# Minibinder design against YjaB

The target is the putative N-acetyltransferase YjaB.

Target sequence: MNGVELRPCAGAGEWPRLVEVWRSAVEATHDFLAAGDITYYEQRIISDYLPQLDVTVAVSGDGARIVGFSGLADGKLEMLFVDARQRGGGVGSALLRDALAKIPGLLVDVNEQNPQAVEFYRRKGFRTIGRSATDGDGRPFPLLHLAAGDSGEGDRDGR

Starting binder sequence: MLELVREREVERDGFRYSQVLSLWEDDEGNRGFQFEEFLIDKDEDGEEEYLPLSFMNLRLVER

Structure prediction before any mutation:
């Protein structure tokens, strides 16, 4: 690790910083997400998502600053974000590796129309176990359901 | 309907990124939001390697 430490989130007191990390990542999309929409999503992440997640944070080497986080629920990766200023440091890979170590059959849902994401997870040993075209209310929300295997991909990349 | 809104490679401060964002909103104000972002780098053999930066699927029912 290049000076990044992973630990459990300390609690709701850290959530404002997690939202800052999230915001740094999505601000590059401002050309089609209006500021009011970003604020709306921020509020819903705090109210609807973070309370339900098992959150791991990535902390800079001096321990002063959270630079990334992941959120797991029910064996599934629900959120992963790296602060936009922490590029090329391997933080996202470290968070994913940690999730895989905790949950060998880790689940992830990806947009079926995003072949780059599908290929990324396939290279990490995930395989498609299902597909859904709608959510629980019948609204269109097409996802491929991927599950990590115990093929040893984590052993090969892990130390 | 979940609409693919943006799919692009972006260069910022010397780094390359792959970004995919999908949104929908119905007449009742319900929303879907999916975001996937990777850093595009090179592995030890010089081949392109995607490193994860952002991932989220968000479903919001308006109140």

All structures here are predicted, and every verdict on binding comes from scoring their interfaces, not from measurement.

## The binder's third and fourth strands

R31I + E36Y + F55K alters the starting design. Binder Arg31 forms a salt bridge with target Asp37 and rests on Tyr40 and Tyr41, while Glu36 only grazes the target. Binder Phe55 lies against target Leu77, Glu78, Met79, Val108 and Asp109, pairing its backbone with Leu80. The variant is predicted to be severely damaging. No reliable complex emerges, so contacts cannot explain it, though putting a charge in a largely nonpolar site is a plausible cost.

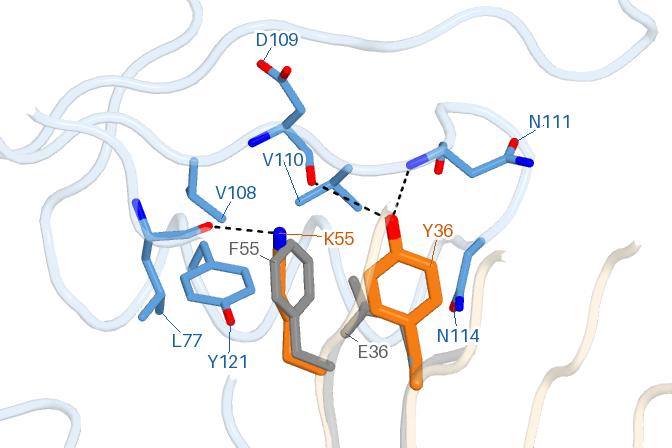
F55K and E36Y with target Leu77, Val108, Asp109 and Tyr121, showing old side chains in gray, new ones in orange and target residues in blue. The close-ups each come from a single predicted structure, whose polar contacts are dashed; some don't hold up in repeat predictions, and the text doesn't count them.

L2W + R31F + N57K revisits binder Arg31, along with Leu2, which skims target Pro140, and Asn57, which hydrogen-bonds to the target's Asp109 backbone and meets Phe141. It underperforms badly in silico, again without a trustworthy placement. Both variants replace Arg31 with a hydrophobic residue, which casts suspicion on that change without isolating it.

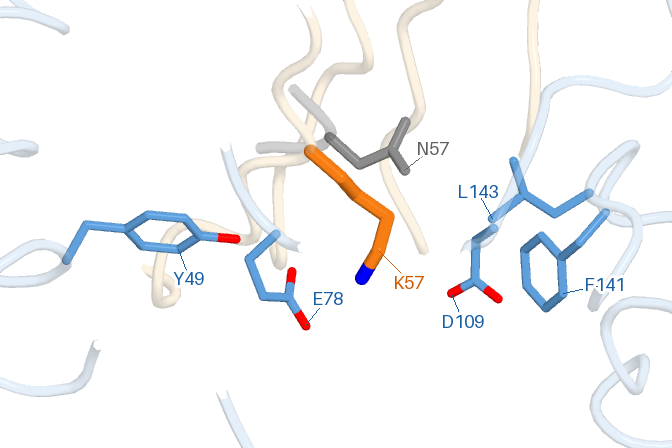
N57K with target Glu78, Asp109 and Phe141.

## Around target Arg87 and Arg139

In F15M + D26Y + E36L, binder Phe15 gives up a seat against target Arg87, Asp26 a salt bridge with target Arg139, and Glu36 only marginal contacts. The result is a poorer predicted binder. Tyr26 reaches target Arg139 and Pro140, but Met15 and Leu36 hardly engage. Binder Glu28 and Arg31 also lose their salt bridges, so the new packing may not repay the lost interactions.

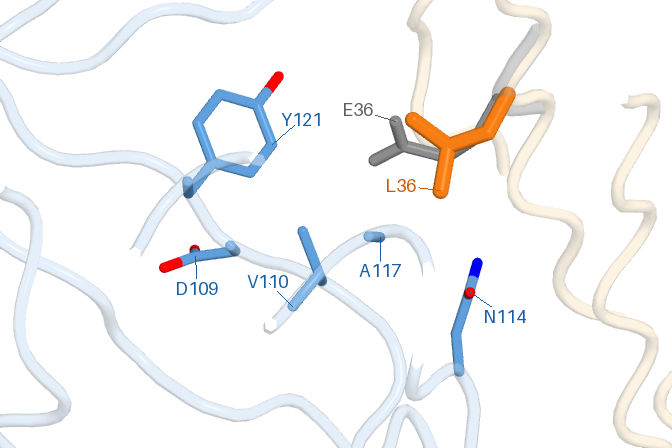
E36L with target Asp109, Asn114, Ala117 and Tyr121.

M1F + Y17F + Y50W involves binder Met1, which has no lasting contact, Tyr17, which leans on and hydrogen-bonds to target Arg87, and Tyr50, which touches target Gln116. The combination is predicted to be tolerated, without gain, and is not kept. Phe17 and Trp50 retain the packing, and Phe1 finds target Pro140. The Tyr17 hydroxyl appears dispensable.

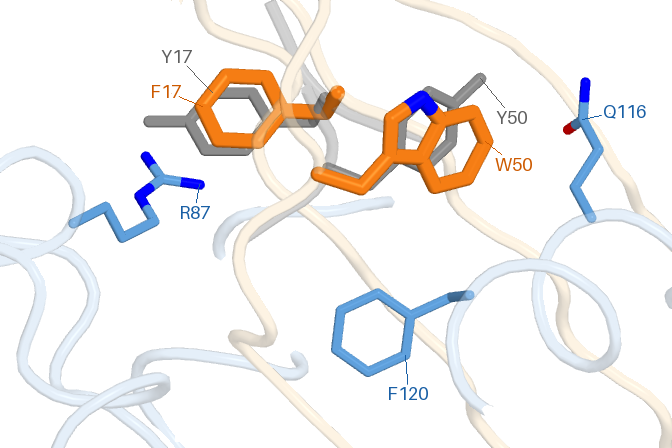
Y50W and Y17F with target Arg87, Gln116 and Phe120.

F15Y + E28K + V61K changes binder Phe15 beside target Arg87, Glu28 in its salt bridge with target Arg139, and Val61, which brushes target Arg44. Predicted binding stays about level, and the starting design remains. Tyr15 still lies against Arg87, Lys28 has little contact, and Lys61 pairs with target Asp137. One peripheral salt bridge may simply offset another.

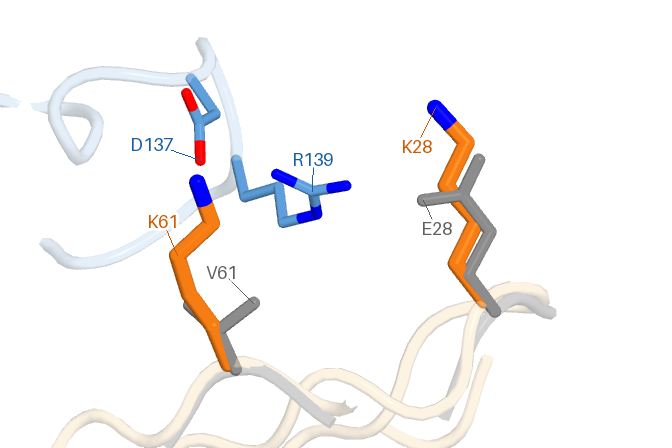
V61K and E28K with target Asp137 and Arg139.

Next is V5I + F15E + M56W. Binder Val5 has no stable partner, Phe15 meets target Arg87, and Met56 nestles among target Trp22, Met79 and Phe81. This variant underperforms in silico. Trp56 extends to target Tyr41 and Ile45, and Ile5 reaches Gln113 and Phe141, but Glu15 leaves the interface despite its charge complementing Arg87. That loss, or crowding by the indole, could outweigh the added contacts.

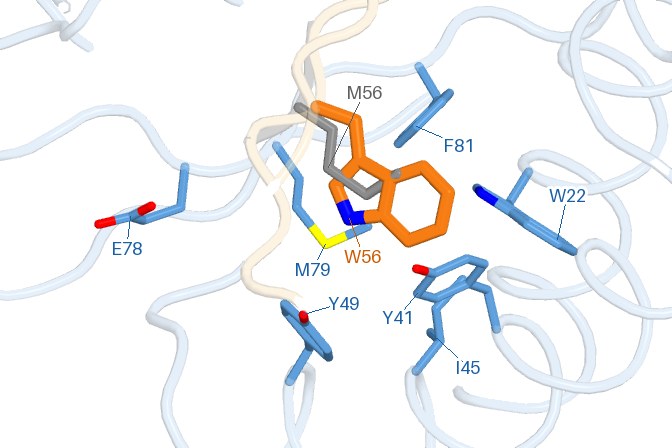
M56W with target Trp22, Tyr41, Ile45, Met79 and Phe81.

## Along the target's Leu77 to Val82 strand

F33M + F55H replaces two binder phenylalanines: Phe33, against target Leu33 and Tyr41, and Phe55, in the site lined by target Leu77 and Val108. The pair is predicted to be advantageous and becomes the working design. Met33 touches target Trp22 and Tyr41. His55 keeps the backbone pairing with target Leu80 and adds a hydrogen bond to the Leu77 backbone. A polar ring may suit this site by packing while satisfying a backbone group, though either change could be responsible. The gain comes despite losing the salt bridges to target Arg139.

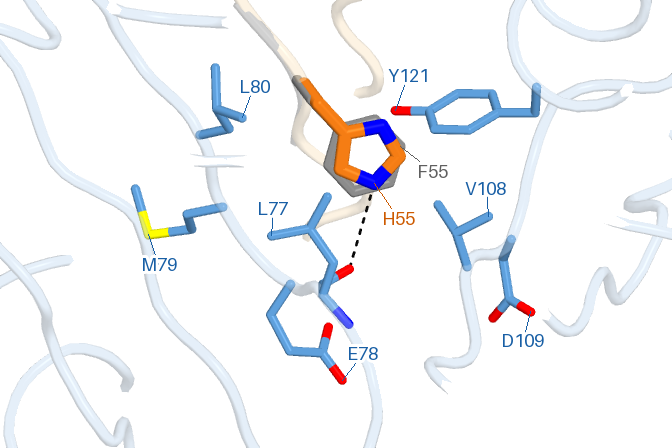
F55H with target Leu77, Leu80 and Val108.

Q19L + L39P + L53A acts on binder Gln19, against target Thr29, Leu39, which just reaches target Gly88, and Leu53, which meets target Val82 through both side chain and backbone hydrogen bonding. It is a far poorer predicted binder than the working design. Leu19 stays on Thr29, but Pro39 and Ala53 now touch target Phe120, and the Val82 pairing disappears. Proline lacks a backbone NH and may distort the binder's sheet, while alanine offers little packing.

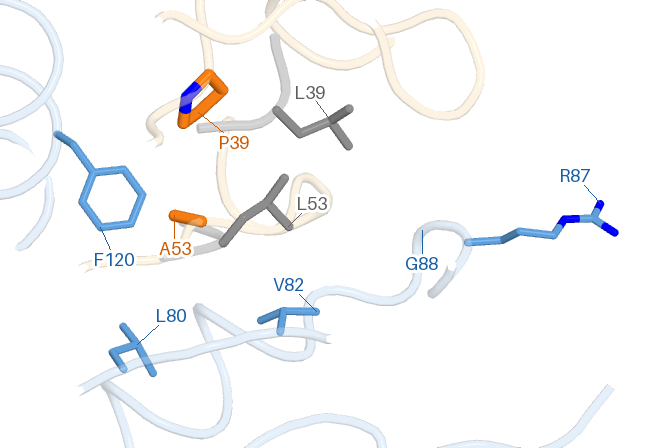
L53A and L39P with target Val82, Gly88 and Phe120.

L23M + W24Y + H55F restores the original residue at binder position 55, where histidine bonds to the target's Leu77 backbone. Binder Leu23 touches target Leu33 and Tyr41, and Trp24 covers target Gly138 through Phe141. The changes are predicted to be damaging. Met23 loses Tyr41, Tyr24 loses Gly138, and Phe55 cannot make the side-chain hydrogen bond. This fits a useful role for His55, although the other losses could also account for it.

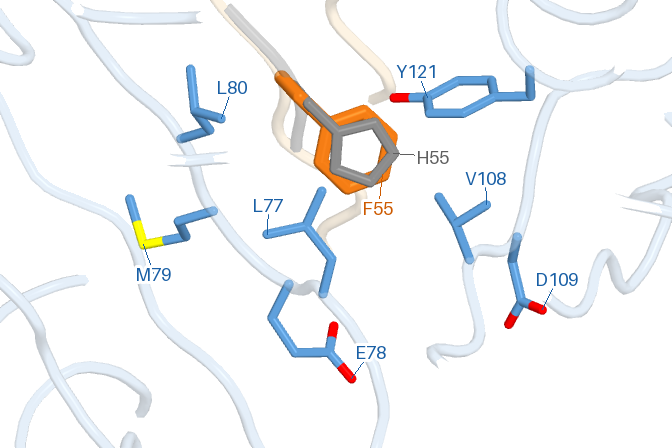
H55F with target Leu77, Met79, Leu80 and Val108.

With R8Y + Y50F, the residues replaced are binder Arg8, now only fleetingly near target Ala28, Thr29 and Asp31, and Tyr50, which touches and hydrogen-bonds to target Gln116. The variant performs about equally in silico and is set aside. Tyr8 makes no consistent contact, while Phe50 keeps the packing and binder Ser18 takes up a hydrogen bond to Gln116. Binder Arg31 also loses its salt bridge, suggesting that this bridge is not essential.

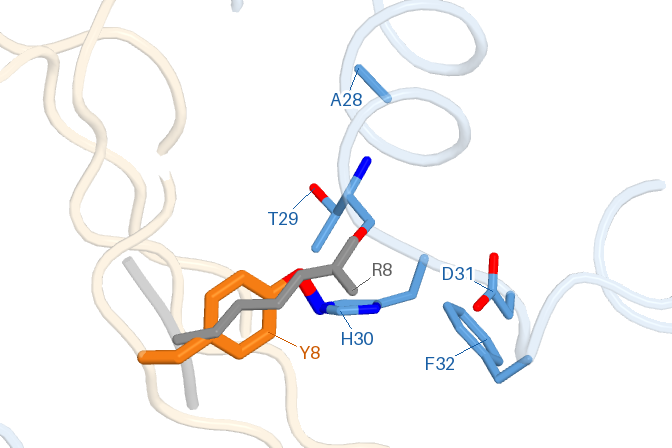
R8Y with target Ala28, Thr29 and Asp31.

L51R + P52D + L58F concerns the binder's fourth strand. Leu51 grazes target Ser93, Pro52 fits against target Gly92, Ser93 and Phe120, and Leu58 meets target Ile45 and Tyr49. The predicted damage is large. Asp52 hydrogen-bonds to the target backbone from Gly88 to Val91, Arg51 contributes little, and Phe58 adds target Tyr41. However, binder Phe15, Trp24 and Phe35 each lose a contact, so the new bonds may pull the binder out of its broader fit.

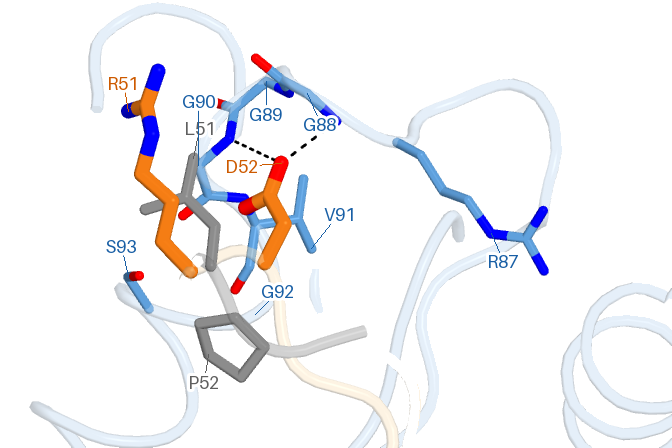
P52D and L51R with the target segment from Arg87 to Ser93.

## The binder's first two strands and their neighbors

V10Y + F15R + L53V changes binder Val10, which has no regular partner, Phe15 on target Arg87, and Leu53 on target Val82. It outperforms the working design in silico and replaces it. Val53 preserves the backbone pairing and touches both Val82 and Arg87, while binder Ser54 gains a hydrogen bond to Arg87. Tyr10 reaches target Ala28, and Arg15 makes only faint contact. Valine's preference for strands may steady the pairing, but its contribution is not isolated.

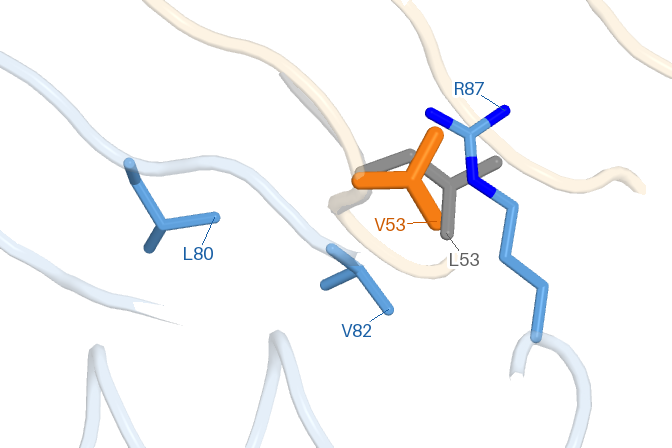
L53V with target Leu80, Val82 and Arg87.

In L4K + R6K + S22T, binder Leu4 and Arg6 both start against target Phe32, with Arg6 also salt-bridged to Asp31, and binder Ser22 touches target Phe141. These changes are predicted to be tolerated but bring no advantage, so they are not adopted. Both lysines meet Phe32, presumably through their aliphatic stems, Lys6 adds target Thr29, and Thr22 stays on Phe141. The Asp31 bridge and binder Tyr10's contact vanish without evident net cost.

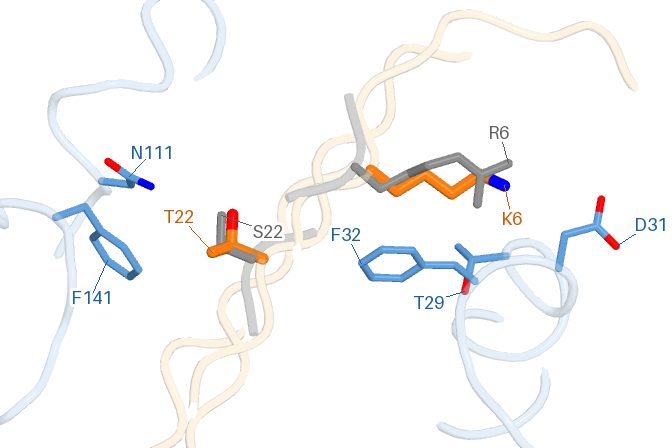
R6K and S22T with target Thr29, Asp31, Phe32 and Phe141.

L4Q + R8L + Y17W addresses binder Leu4 on target Phe32, Arg8, now hydrogen-bonded to the target's Ala28 backbone, and Tyr17 on target Arg87. A poorer predicted binder results. Trp17 holds its contact, but Gln4 scarcely reaches Phe32 and Leu8 disengages. Binder Leu21 and Ser22 also lose packing, so a general loosening of these strands is a likely explanation.

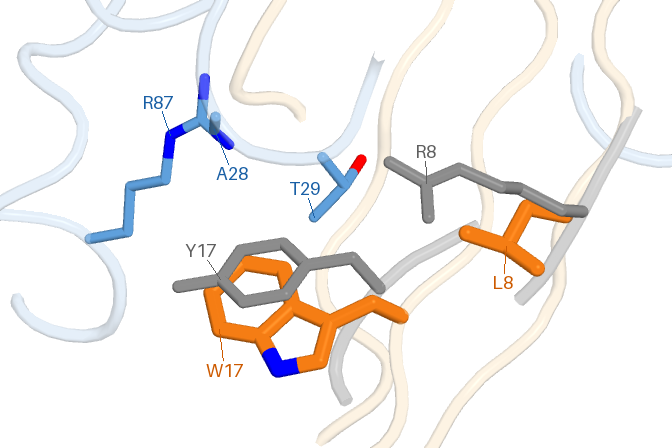
R8L and Y17W with target Ala28, Thr29 and Arg87.

## The target's Tyr40 to Tyr49 surface

R6K + S22T + L60F repeats the changes to binder Arg6, by target Asp31 and Phe32, and Ser22, by target Phe141. Binder Leu60 sits against target Tyr40, Tyr41, Arg44 and Tyr49. The variant is a better predicted binder and is carried forward as the working design. Lys6 and Thr22 keep their aromatic partners, while Phe60 exchanges Tyr40 for Ile45. Because R6K and S22T made no difference alongside L4K, L60F is the likeliest source of the gain, perhaps by filling this aromatic groove more fully.

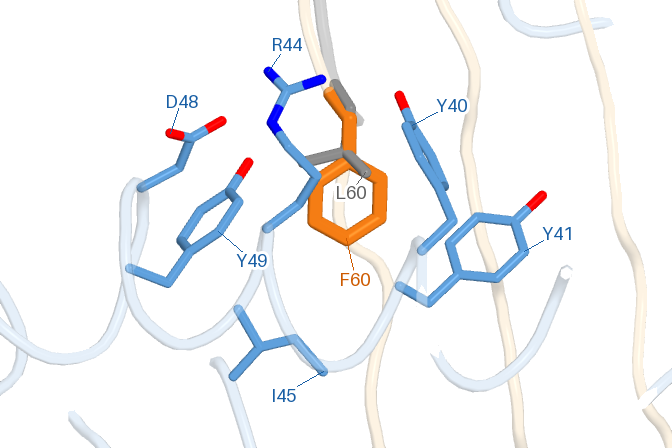
L60F with target Tyr41, Arg44, Ile45 and Tyr49.

L23F + R59V + F60Y alters binder Phe60 in that groove, Leu23 against target Phe32, Leu33 and Tyr41, and Arg59, which hydrogen-bonds to target Tyr49 through its own backbone and to the backbone of Asp137. It is predicted to be strongly damaging. Phe23 retains only Tyr41, Val59 loses those bonds, and Tyr60 loses Ile45 and Tyr49. The hydroxyl may fit poorly in the nonpolar part of the groove, but all three positions give something up.

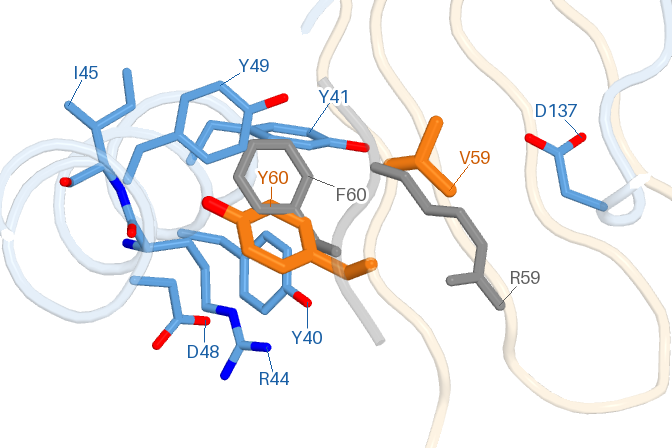
F60Y and R59V with target Tyr41, Arg44, Tyr49 and Asp137.

M33L + F60I exchanges binder Met33, against target Trp22 and Tyr41, and Phe60, which spans target Tyr41, Arg44, Ile45 and Tyr49. The pair underperforms in silico. Leu33 no longer reaches Trp22, and Ile60 picks up Tyr40 while losing Ile45 and Tyr49. Binder Val61 also loses its backbone hydrogen bond to target Arg44. These branched side chains probably lack the reach of those they replace.

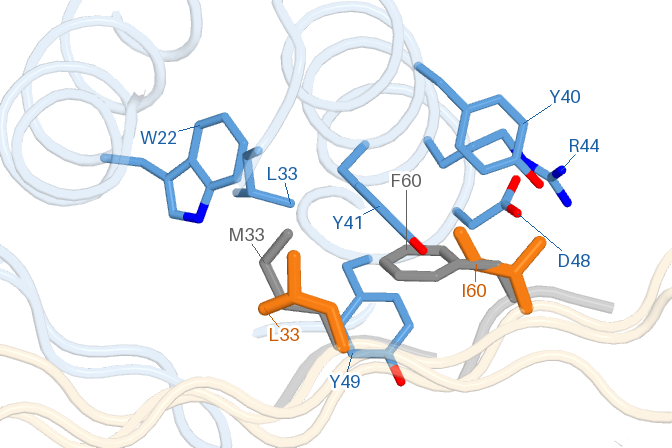
F60I and M33L with target Trp22, Tyr41, Arg44 and Tyr49.

## The resulting complex

The best design overall carries R6K + V10Y + F15R + S22T + F33M + L53V + F55H + L60F. It is a far better predicted binder than the starting design, with a confidently modelled interface.

Final binder sequence: MLELVKEREYERDGRRYSQVLTLWEDDEGNRGMQFEEFLIDKDEDGEEEYLPVSHMNLRFVER

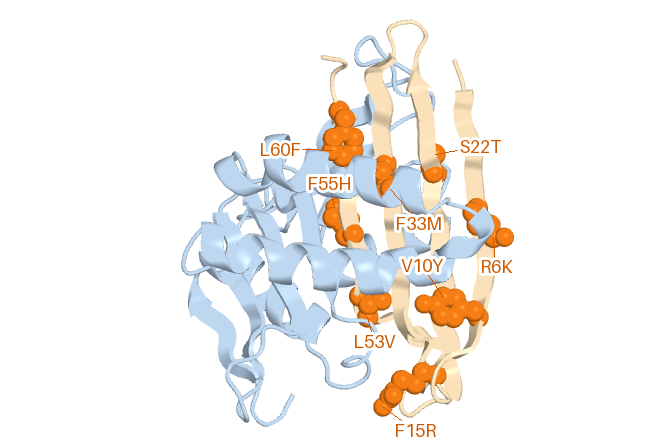
The whole final complex, with the target pale blue, the binder pale orange and side chains that differ from the start as orange spheres.

## What YjaB wants from a binder

The predictions favor a binder strand that pairs with the backbone of target Leu80 and Val82. Along it, they favor proline at binder position 52 against target Phe120, valine at 53, histidine at 55 bonding to the target's Leu77 backbone, and methionine at 56 against target Trp22 and Phe81.

The best-supported side-chain preference is phenylalanine at binder position 60, between target Tyr41, Arg44, Ile45 and Tyr49. Nearby, the models favor Met33 reaching target Trp22, Leu23 against target Phe32 and Leu33, and Arg59 bonding to the target's Asp137 backbone. Binder Trp24 covers the target loop around Pro140. Most of these preferences rest on combined changes.

Peripheral salt bridges to target Asp31, Asp37 and Arg139 appear expendable, and binder positions 17 and 50 accept some aromatic swaps. The predictions argue against combinations that put proline at binder position 39, charges at 52 or 55, hydrophobic residues at 31, or tyrosine or isoleucine at 60. Extra contacts at one spot are not favored when they cost the strand pairing or the wider fit.